The target is acyl-coenzyme A thioesterase 13.

Target sequence: MVRKVTLVSAAPGKVICEMKVEEQHTNKTGTLHGGMTATLVDVISSLALLCTERGTSGVSVDMNITYISPVKMGEDILITAHVLKEGRSISFASVDLTNKATGKLIAQGRHTKHMGNRPSEGNVKKSNNERPE

Starting antibody Fv, with VH and VL each numbered sequentially: VH: DVQLQESGPSLVKPSQTLSLTCSVTGDLSSLPFWSWIRKFPGNRLEYMGYVFEDDYIYYNPSLKSRISITRDTSKNQYYLDLNSVTTEDTATYYCANFLGEYWGQGTLVTVSA VL: DIVLTQSPATLSVTPGNSVSLSCRASQSISAYIHWYQQKSHESPRLLIKFNTFRLSGIPSRFSGSGSGTDFTLSINSVETEDFGMYFCQQPIIKDSTFGGGTKLEIK

Predicted starting complex, target first:
Amino acid sequence: MVRKVTLVSAAPGKVICEMKVEEQHTNKTGTLHGGMTATLVDVISSLALLCTERGTSGVSVDMNITYISPVKMGEDILITAHVLKEGRSISFASVDLTNKATGKLIAQGRHTKHMGNRPSEGNVKKSNNERPE
Amino acid sequence: DVQLQESGPSLVKPSQTLSLTCSVTGDLSSLPFWSWIRKFPGNRLEYMGYVFEDDYIYYNPSLKSRISITRDTSKNQYYLDLNSVTTEDTATYYCANFLGEYWGQGTLVTVSA
Amino acid sequence: DIVLTQSPATLSVTPGNSVSLSCRASQSISAYIHWYQQKSHESPRLLIKFNTFRLSGIPSRFSGSGSGTDFTLSINSVETEDFGMYFCQQPIIKDSTFGGGTKLEIK
Repeated sequence: MVRKVTLVSAAPGKVICEMKVEEQHTNKTGTLHGGMTATLVDVISSLALLCTERGTSGVSVDMNITYISPVKMGEDILITAHVLKEGRSISFASVDLTNKATGKLIAQGRHTKHMGNRPSEGNVKKSNNERPE
Repeated sequence: DVQLQESGPSLVKPSQTLSLTCSVTGDLSSLPFWSWIRKFPGNRLEYMGYVFEDDYIYYNPSLKSRISITRDTSKNQYYLDLNSVTTEDTATYYCANFLGEYWGQGTLVTVSA
Repeated sequence: DIVLTQSPATLSVTPGNSVSLSCRASQSISAYIHWYQQKSHESPRLLIKFNTFRLSGIPSRFSGSGSGTDFTLSINSVETEDFGMYFCQQPIIKDSTFGGGTKLEIK
């Protein structure tokens, strides 16, 4: 599946992308397919986690998506991801899809991820302060 | 961790196509967001472009008509093709991840008759 | 395009002294600056990402600061291993660009 996603900006814990909705992204009614929305939530929230001091995207624990309004072929969407909290083991991110021209909310996603192994260079400081697991 | 290694010819003749490969090893769960950068004689760095999941390819406008960045996910390889080279394309070429956290060793490519 | 101007072009320093390297953006950026070190015959090494996040393994004498258009890399008590080229990069705002570099050399 070809995804024509353009990266607009990235800052610590925040990423904005845009995409024009094209035929390959749509269902039979010519609106953005829910599976494509879920893919955007997954990938773009992971990119936001890469844009943090920790710089890892982890693995998915839970992903919740609320589909609010359709968007049609030919329209542009903005995909805005935020890291809401980066905990020691669990990180939380949100993703909003909005219609670029109107600002209308298309979908909201929440993505909870397990961060896995910590960078090895940080283990010295963690072992000074951490309890056994 | 991720390791990157550039490979390809060290000498290319003017008007030919410069073709380089970046091989990626290590953590295969990384996002597929990879870049090519070159360093000219005199220490000027130029960001050439990137590829993100085949869905988005960015090319520096100064190179847009000549550059192609592609990938083969089955081999974890990324390719740079630069057409119609001149002596001004002589540089050390690097692949790196999008945020610049991992760089290859670099490969010097000289364009000369 | 956003132009990054690094100054000075060359900075001579005696080991043990502290220095500041400047990177100025041609327009205000809410995004941050990456700082790289490149020694002779080596690949660039990312020191600091997003202005203030020092990468693992980078000595604490390196720090980044600034906002808007004016960004600074500080090196407290320069060591002999620190001599080389330093580059700033704005990593994203449509087009990633690098500054022209500052050469840090022994006085």

All structures and outcomes here are computed predictions, and real binding may differ.

Q: What does VH F52->D do to the starting design?

A: It is predicted to be very damaging. VH F52 rests against target helix residues V43 and I44, and the mutant cannot be placed reliably on the target. A charged carboxylate probably suits this hydrophobic patch poorly.

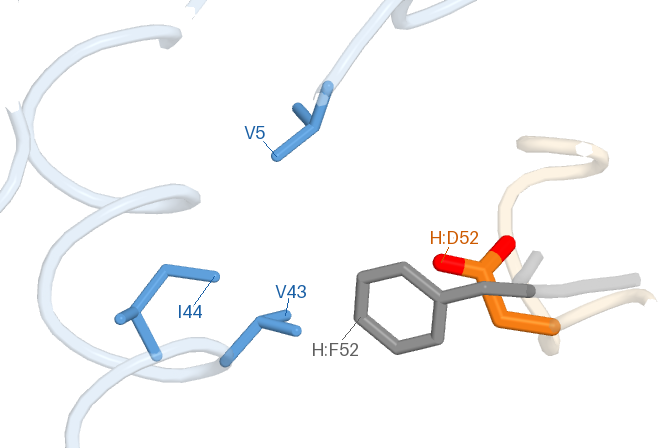
VH F52->D, with the old side chain gray, the new one orange and target V5, V43 and I44 blue. Here and below, any dashes link polar atoms that lie close in one sampled model; the text goes by what most predictions agree on, which may be fewer bonds.

Q: How does VH Y56->R compare with the starting design?

A: This substitution is also predicted to be very damaging. The tyrosine lies against target V5, whereas arginine yields no dependable binding mode. An aromatic ring may cover the valine better than a flexible, charged chain.

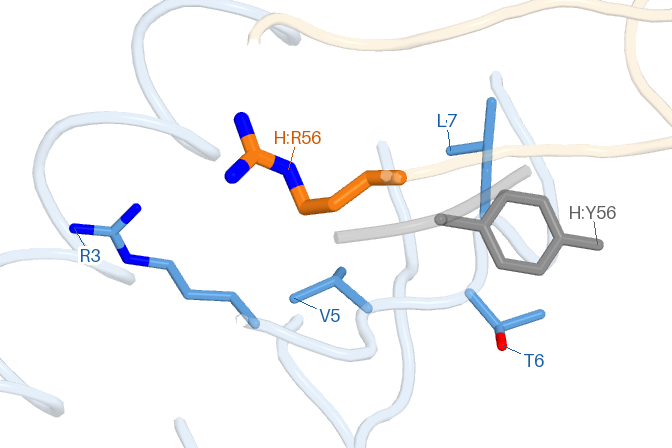
VH Y56->R beside target R3, V5, T6 and L7.

Q: What about VH L99->G?

A: It is predicted to be damaging. The leucine only grazes target L50 and C51, so contacts hardly explain why the mutant's placement is uncertain. Glycine might loosen CDR-H3.

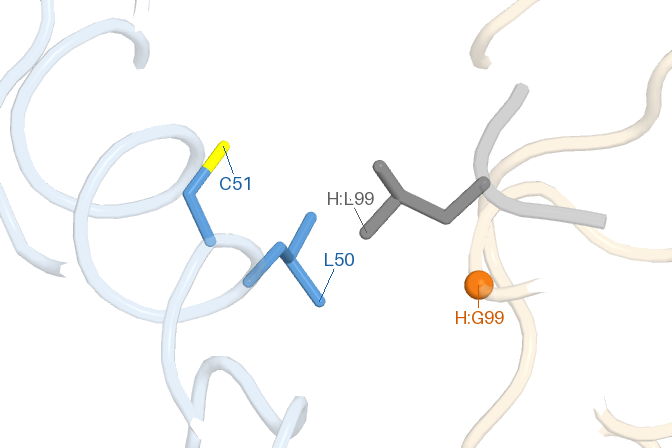
VH L99->G with target L50 and C51.

Q: What happens with VH D55->N / VH Y56->T / VL F50->M / VL S56->G?

A: Together they are predicted to be very damaging. Originally, VH D55 forms a salt bridge with target R3, VH Y56 meets target V5, and VL F50 covers target A11, P12 and C51, while VL S56 has no stable contact. No convincing complex emerges for the mutant. Losing both rings could matter, but the effects cannot be separated.

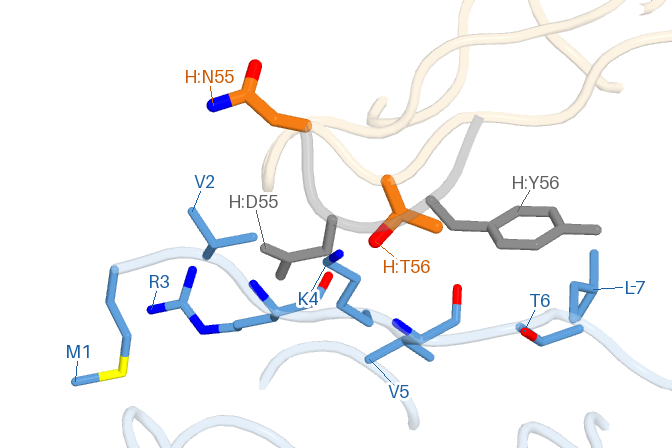
VH Y56->T and VH D55->N along target M1 to L7.

Q: How does VH Y50->R fare?

A: Arginine here is predicted to be damaging. The tyrosine just brushes target L7, and the mutant's contacts are unresolved. Bringing a charge near that leucine may be costly.

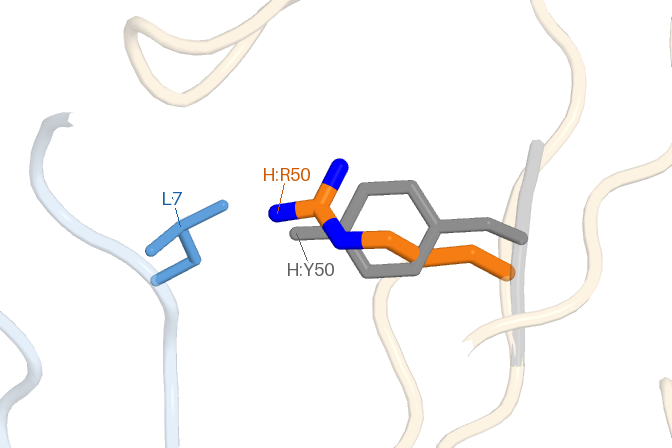
VH Y50->R near target L7.

Q: And VH L31->R / VH D55->G?

A: The pair is predicted to be very damaging. It removes a leucine touching target L50 and the aspartate paired with target R3, leaving no clear docking arrangement. Either loss, or the added positive charge, could be responsible.

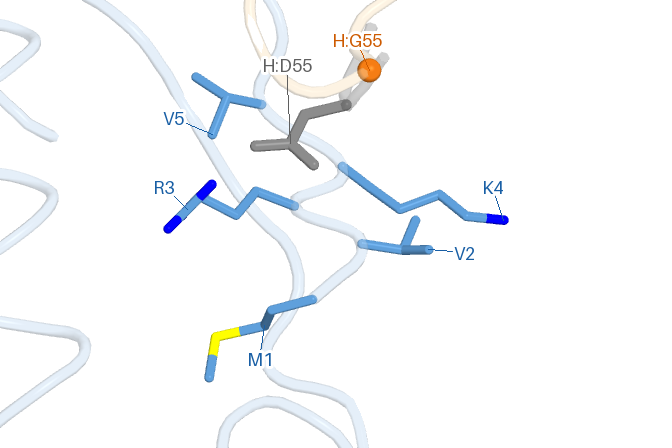
VH D55->G beside target M1 to V5.

Q: What follows from VL I92->R?

A: This change is predicted to be very damaging. The isoleucine sits against target strand residues L7, S9 and A10, and the mutant finds no settled position. This largely nonpolar stretch probably accommodates a long, charged side chain badly.

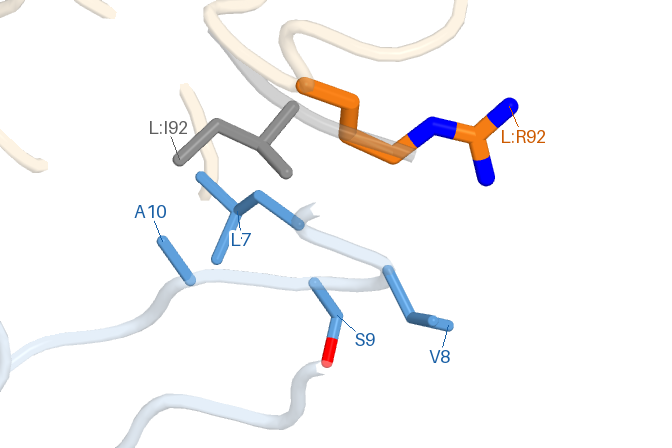
VL I92->R with target L7, V8, S9 and A10.

Q: What is the effect of VH L31->Y / VH D55->S / VL K49->S / VL F50->W?

A: The combination is predicted to be damaging. It removes VL K49, which hydrogen-bonds to the target T52 backbone and touches target E53, and alters the partners of target L50, R3 and P12. The larger rings might crowd the interface, but the mutant's geometry is too uncertain to tell.

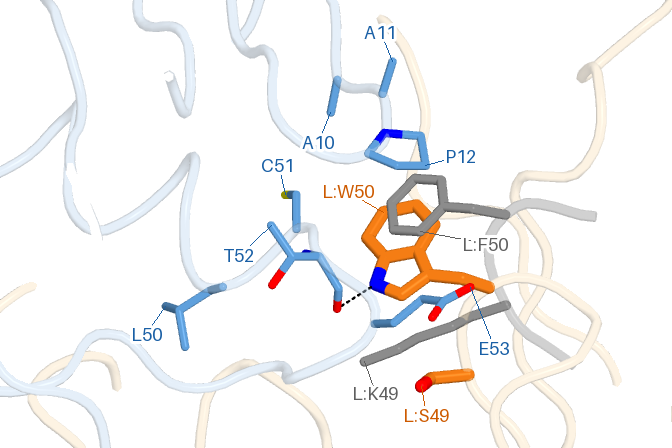
VL F50->W and VL K49->S near target A10 to P12 and L50 to E53.

Q: How about VH E53->D / VL F50->M?

A: These substitutions are predicted to be very damaging, so the starting design remains the best design so far. VH E53 only skims target V43, whereas VL F50 lies against target A11, P12 and C51. The lost ring seems the likelier cause, though neither change is isolated and the new contacts cannot be assigned.

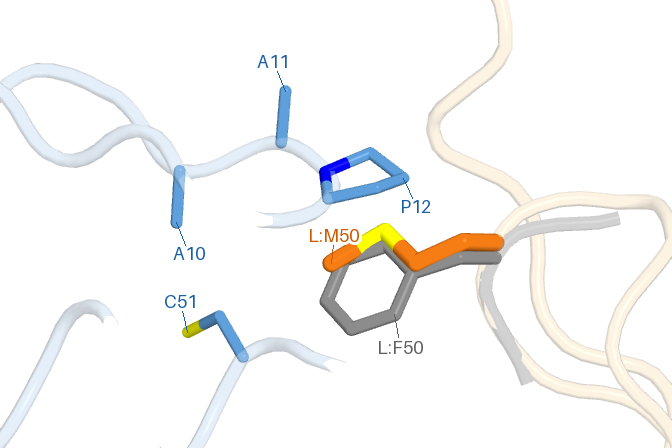
VL F50->M with target A10, A11, P12 and C51.

Q: What does VL F53->W do?

A: It is predicted to be advantageous, and this mutant becomes the best design so far. Tryptophan keeps the phenylalanine's contacts with target P12 and E53 and also reaches target T52. Elsewhere, VH F98 gains contact with target L47. The broader ring plausibly covers these target loops more fully.

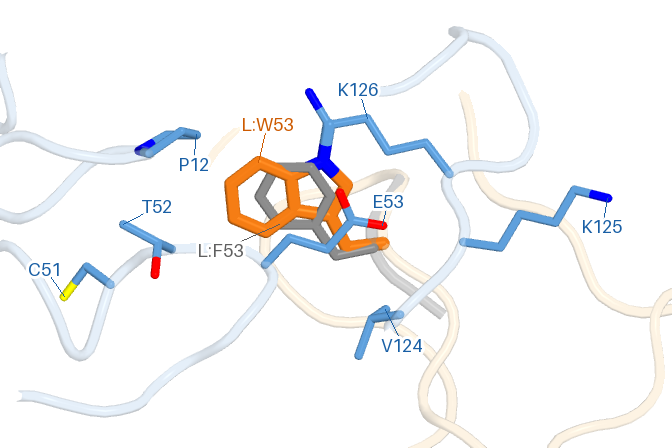
VL F53->W with target residues including P12, C51, T52 and E53.

Q: With VL W53 retained, what comes of VH S30->G / VH Y56->F / VH Y102->N / VL F50->M?

A: The set is predicted to be damaging and is dropped. The binder shifts, and VL M50 keeps target C51 but loses target A11 and P12. VH F56 holds target V5 and V43 but loses target R3. VH G30 gives up the serine's faint contacts, and VH position 102 stays unengaged. Reduced coverage of target A11 and P12 is one plausible cause.

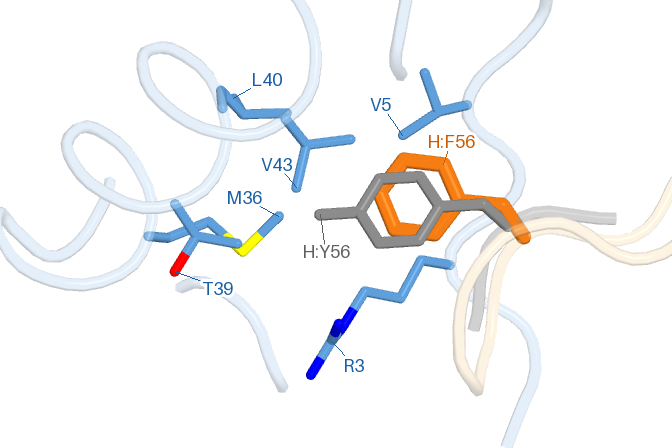
VH Y56->F among target R3, V5, M36, T39, L40 and V43.

Q: What about VH Y56->F / VL Y32->S / VL P91->T / VL I92->A?

A: This set is predicted to be strongly advantageous and gives the best design so far. As the binder shifts, VH F56 exchanges target R3 for I44 while keeping V5 and V43. VL S32 trades the tyrosine's packing against target A11 and P12 for a hydrogen bond to the target A10 backbone.

VL T91 also bonds to that backbone, including through its own main chain, where proline had no lasting contact. VL A92 gives up packing against target L7 and A10 and only brushes V8 and S9, while VL A31 now meets target P12. Smaller side chains and the removal of proline may let VL approach the strand, though no substitution can be credited alone.

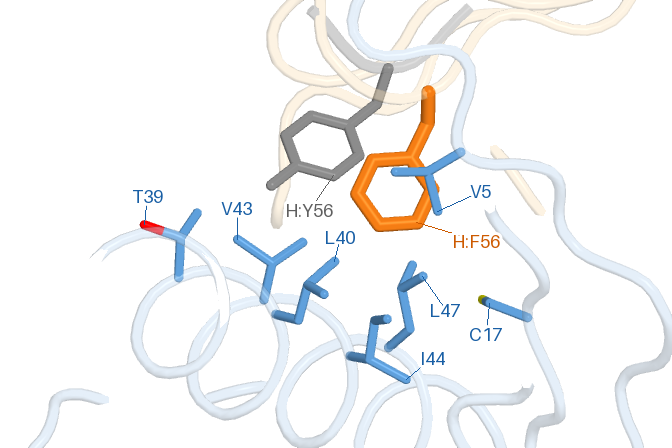
VH Y56->F with target residues including V5, L40, V43 and I44.

Q: On that background, how does VH D55->S / VL S56->L fare?

A: It is predicted to be tolerated, with essentially no change, and is not carried forward. In the best design so far, VH D55 makes a main-chain hydrogen bond with target V5. Serine makes one with target K4 instead and touches target R3, suggesting that the charge is dispensable in this arrangement. Neither residue at VL position 56 engages the target steadily.

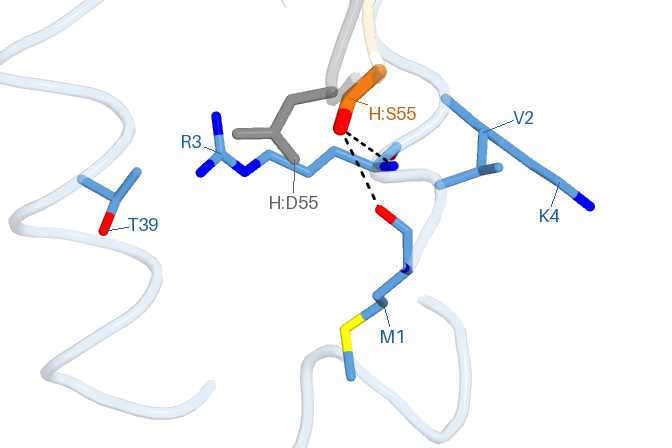
VH D55->S near target M1 to K4 and T39.

Q: What happens with VH Y102->D / VL S96->F?

A: The pair is predicted to be advantageous, and both substitutions are kept. VL F96 rests on target L7, where serine had no consistent contact, and VH Y50 now packs there too. VH S30 and VH L31 gain hydrogen bonds to target S57, although VH L31 stops packing against it. VH position 102 has no stable contact before or after, so better burial of target L7 is the likelier, though unproven, explanation.

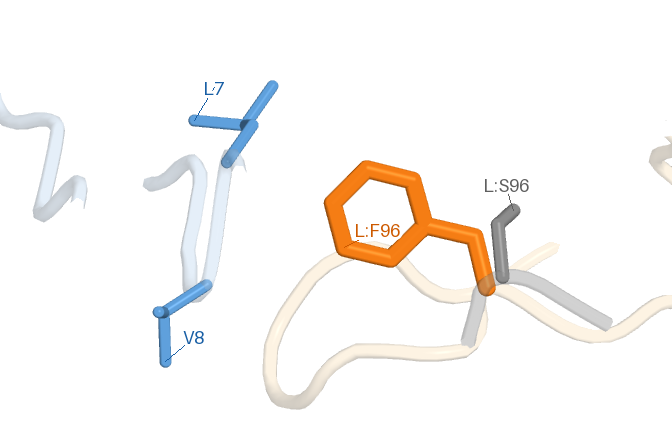
VL S96->F beside target L7 and V8.

This mutant is the best overall, and its accumulated substitutions are predicted to be strongly advantageous relative to the start. It carries VH Y56->F / VH Y102->D / VL Y32->S / VL F53->W / VL P91->T / VL I92->A / VL S96->F.

Final sequence: VH: DVQLQESGPSLVKPSQTLSLTCSVTGDLSSLPFWSWIRKFPGNRLEYMGYVFEDDFIYYNPSLKSRISITRDTSKNQYYLDLNSVTTEDTATYYCANFLGEDWGQGTLVTVSA VL: DIVLTQSPATLSVTPGNSVSLSCRASQSISASIHWYQQKSHESPRLLIKFNTWRLSGIPSRFSGSGSGTDFTLSINSVETEDFGMYFCQQTAIKDFTFGGGTKLEIK

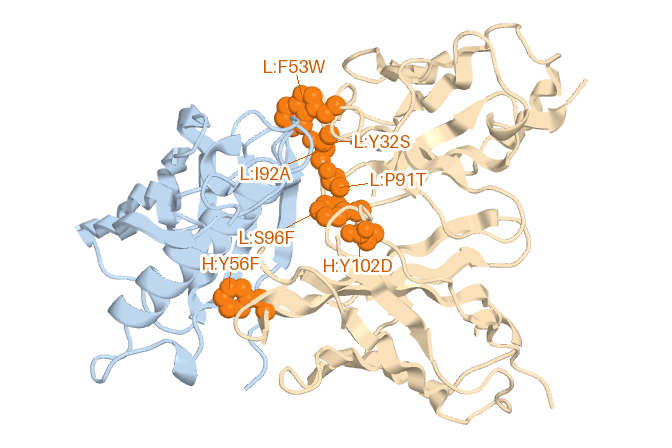
The whole final complex, with the target pale blue, the binder pale orange and side chains that differ from the start as orange spheres.

The predictions favor aromatic coverage of this target's nonpolar surface: VH F52 and F56 against target V43 and I44, VH F33, Y50 and F98 with VL F96 around target L7, and VL F50 and W53 around target P12. They also favor a group of compact residues at VL positions 32, 91 and 92 that hydrogen-bond along target S9 and A10. They argue against charged side chains at VH positions 50, 52 and 56 or VL position 92, and against glycine at VH position 99. Replacing VL F50 also looks unfavorable, although that evidence comes only from combined substitutions.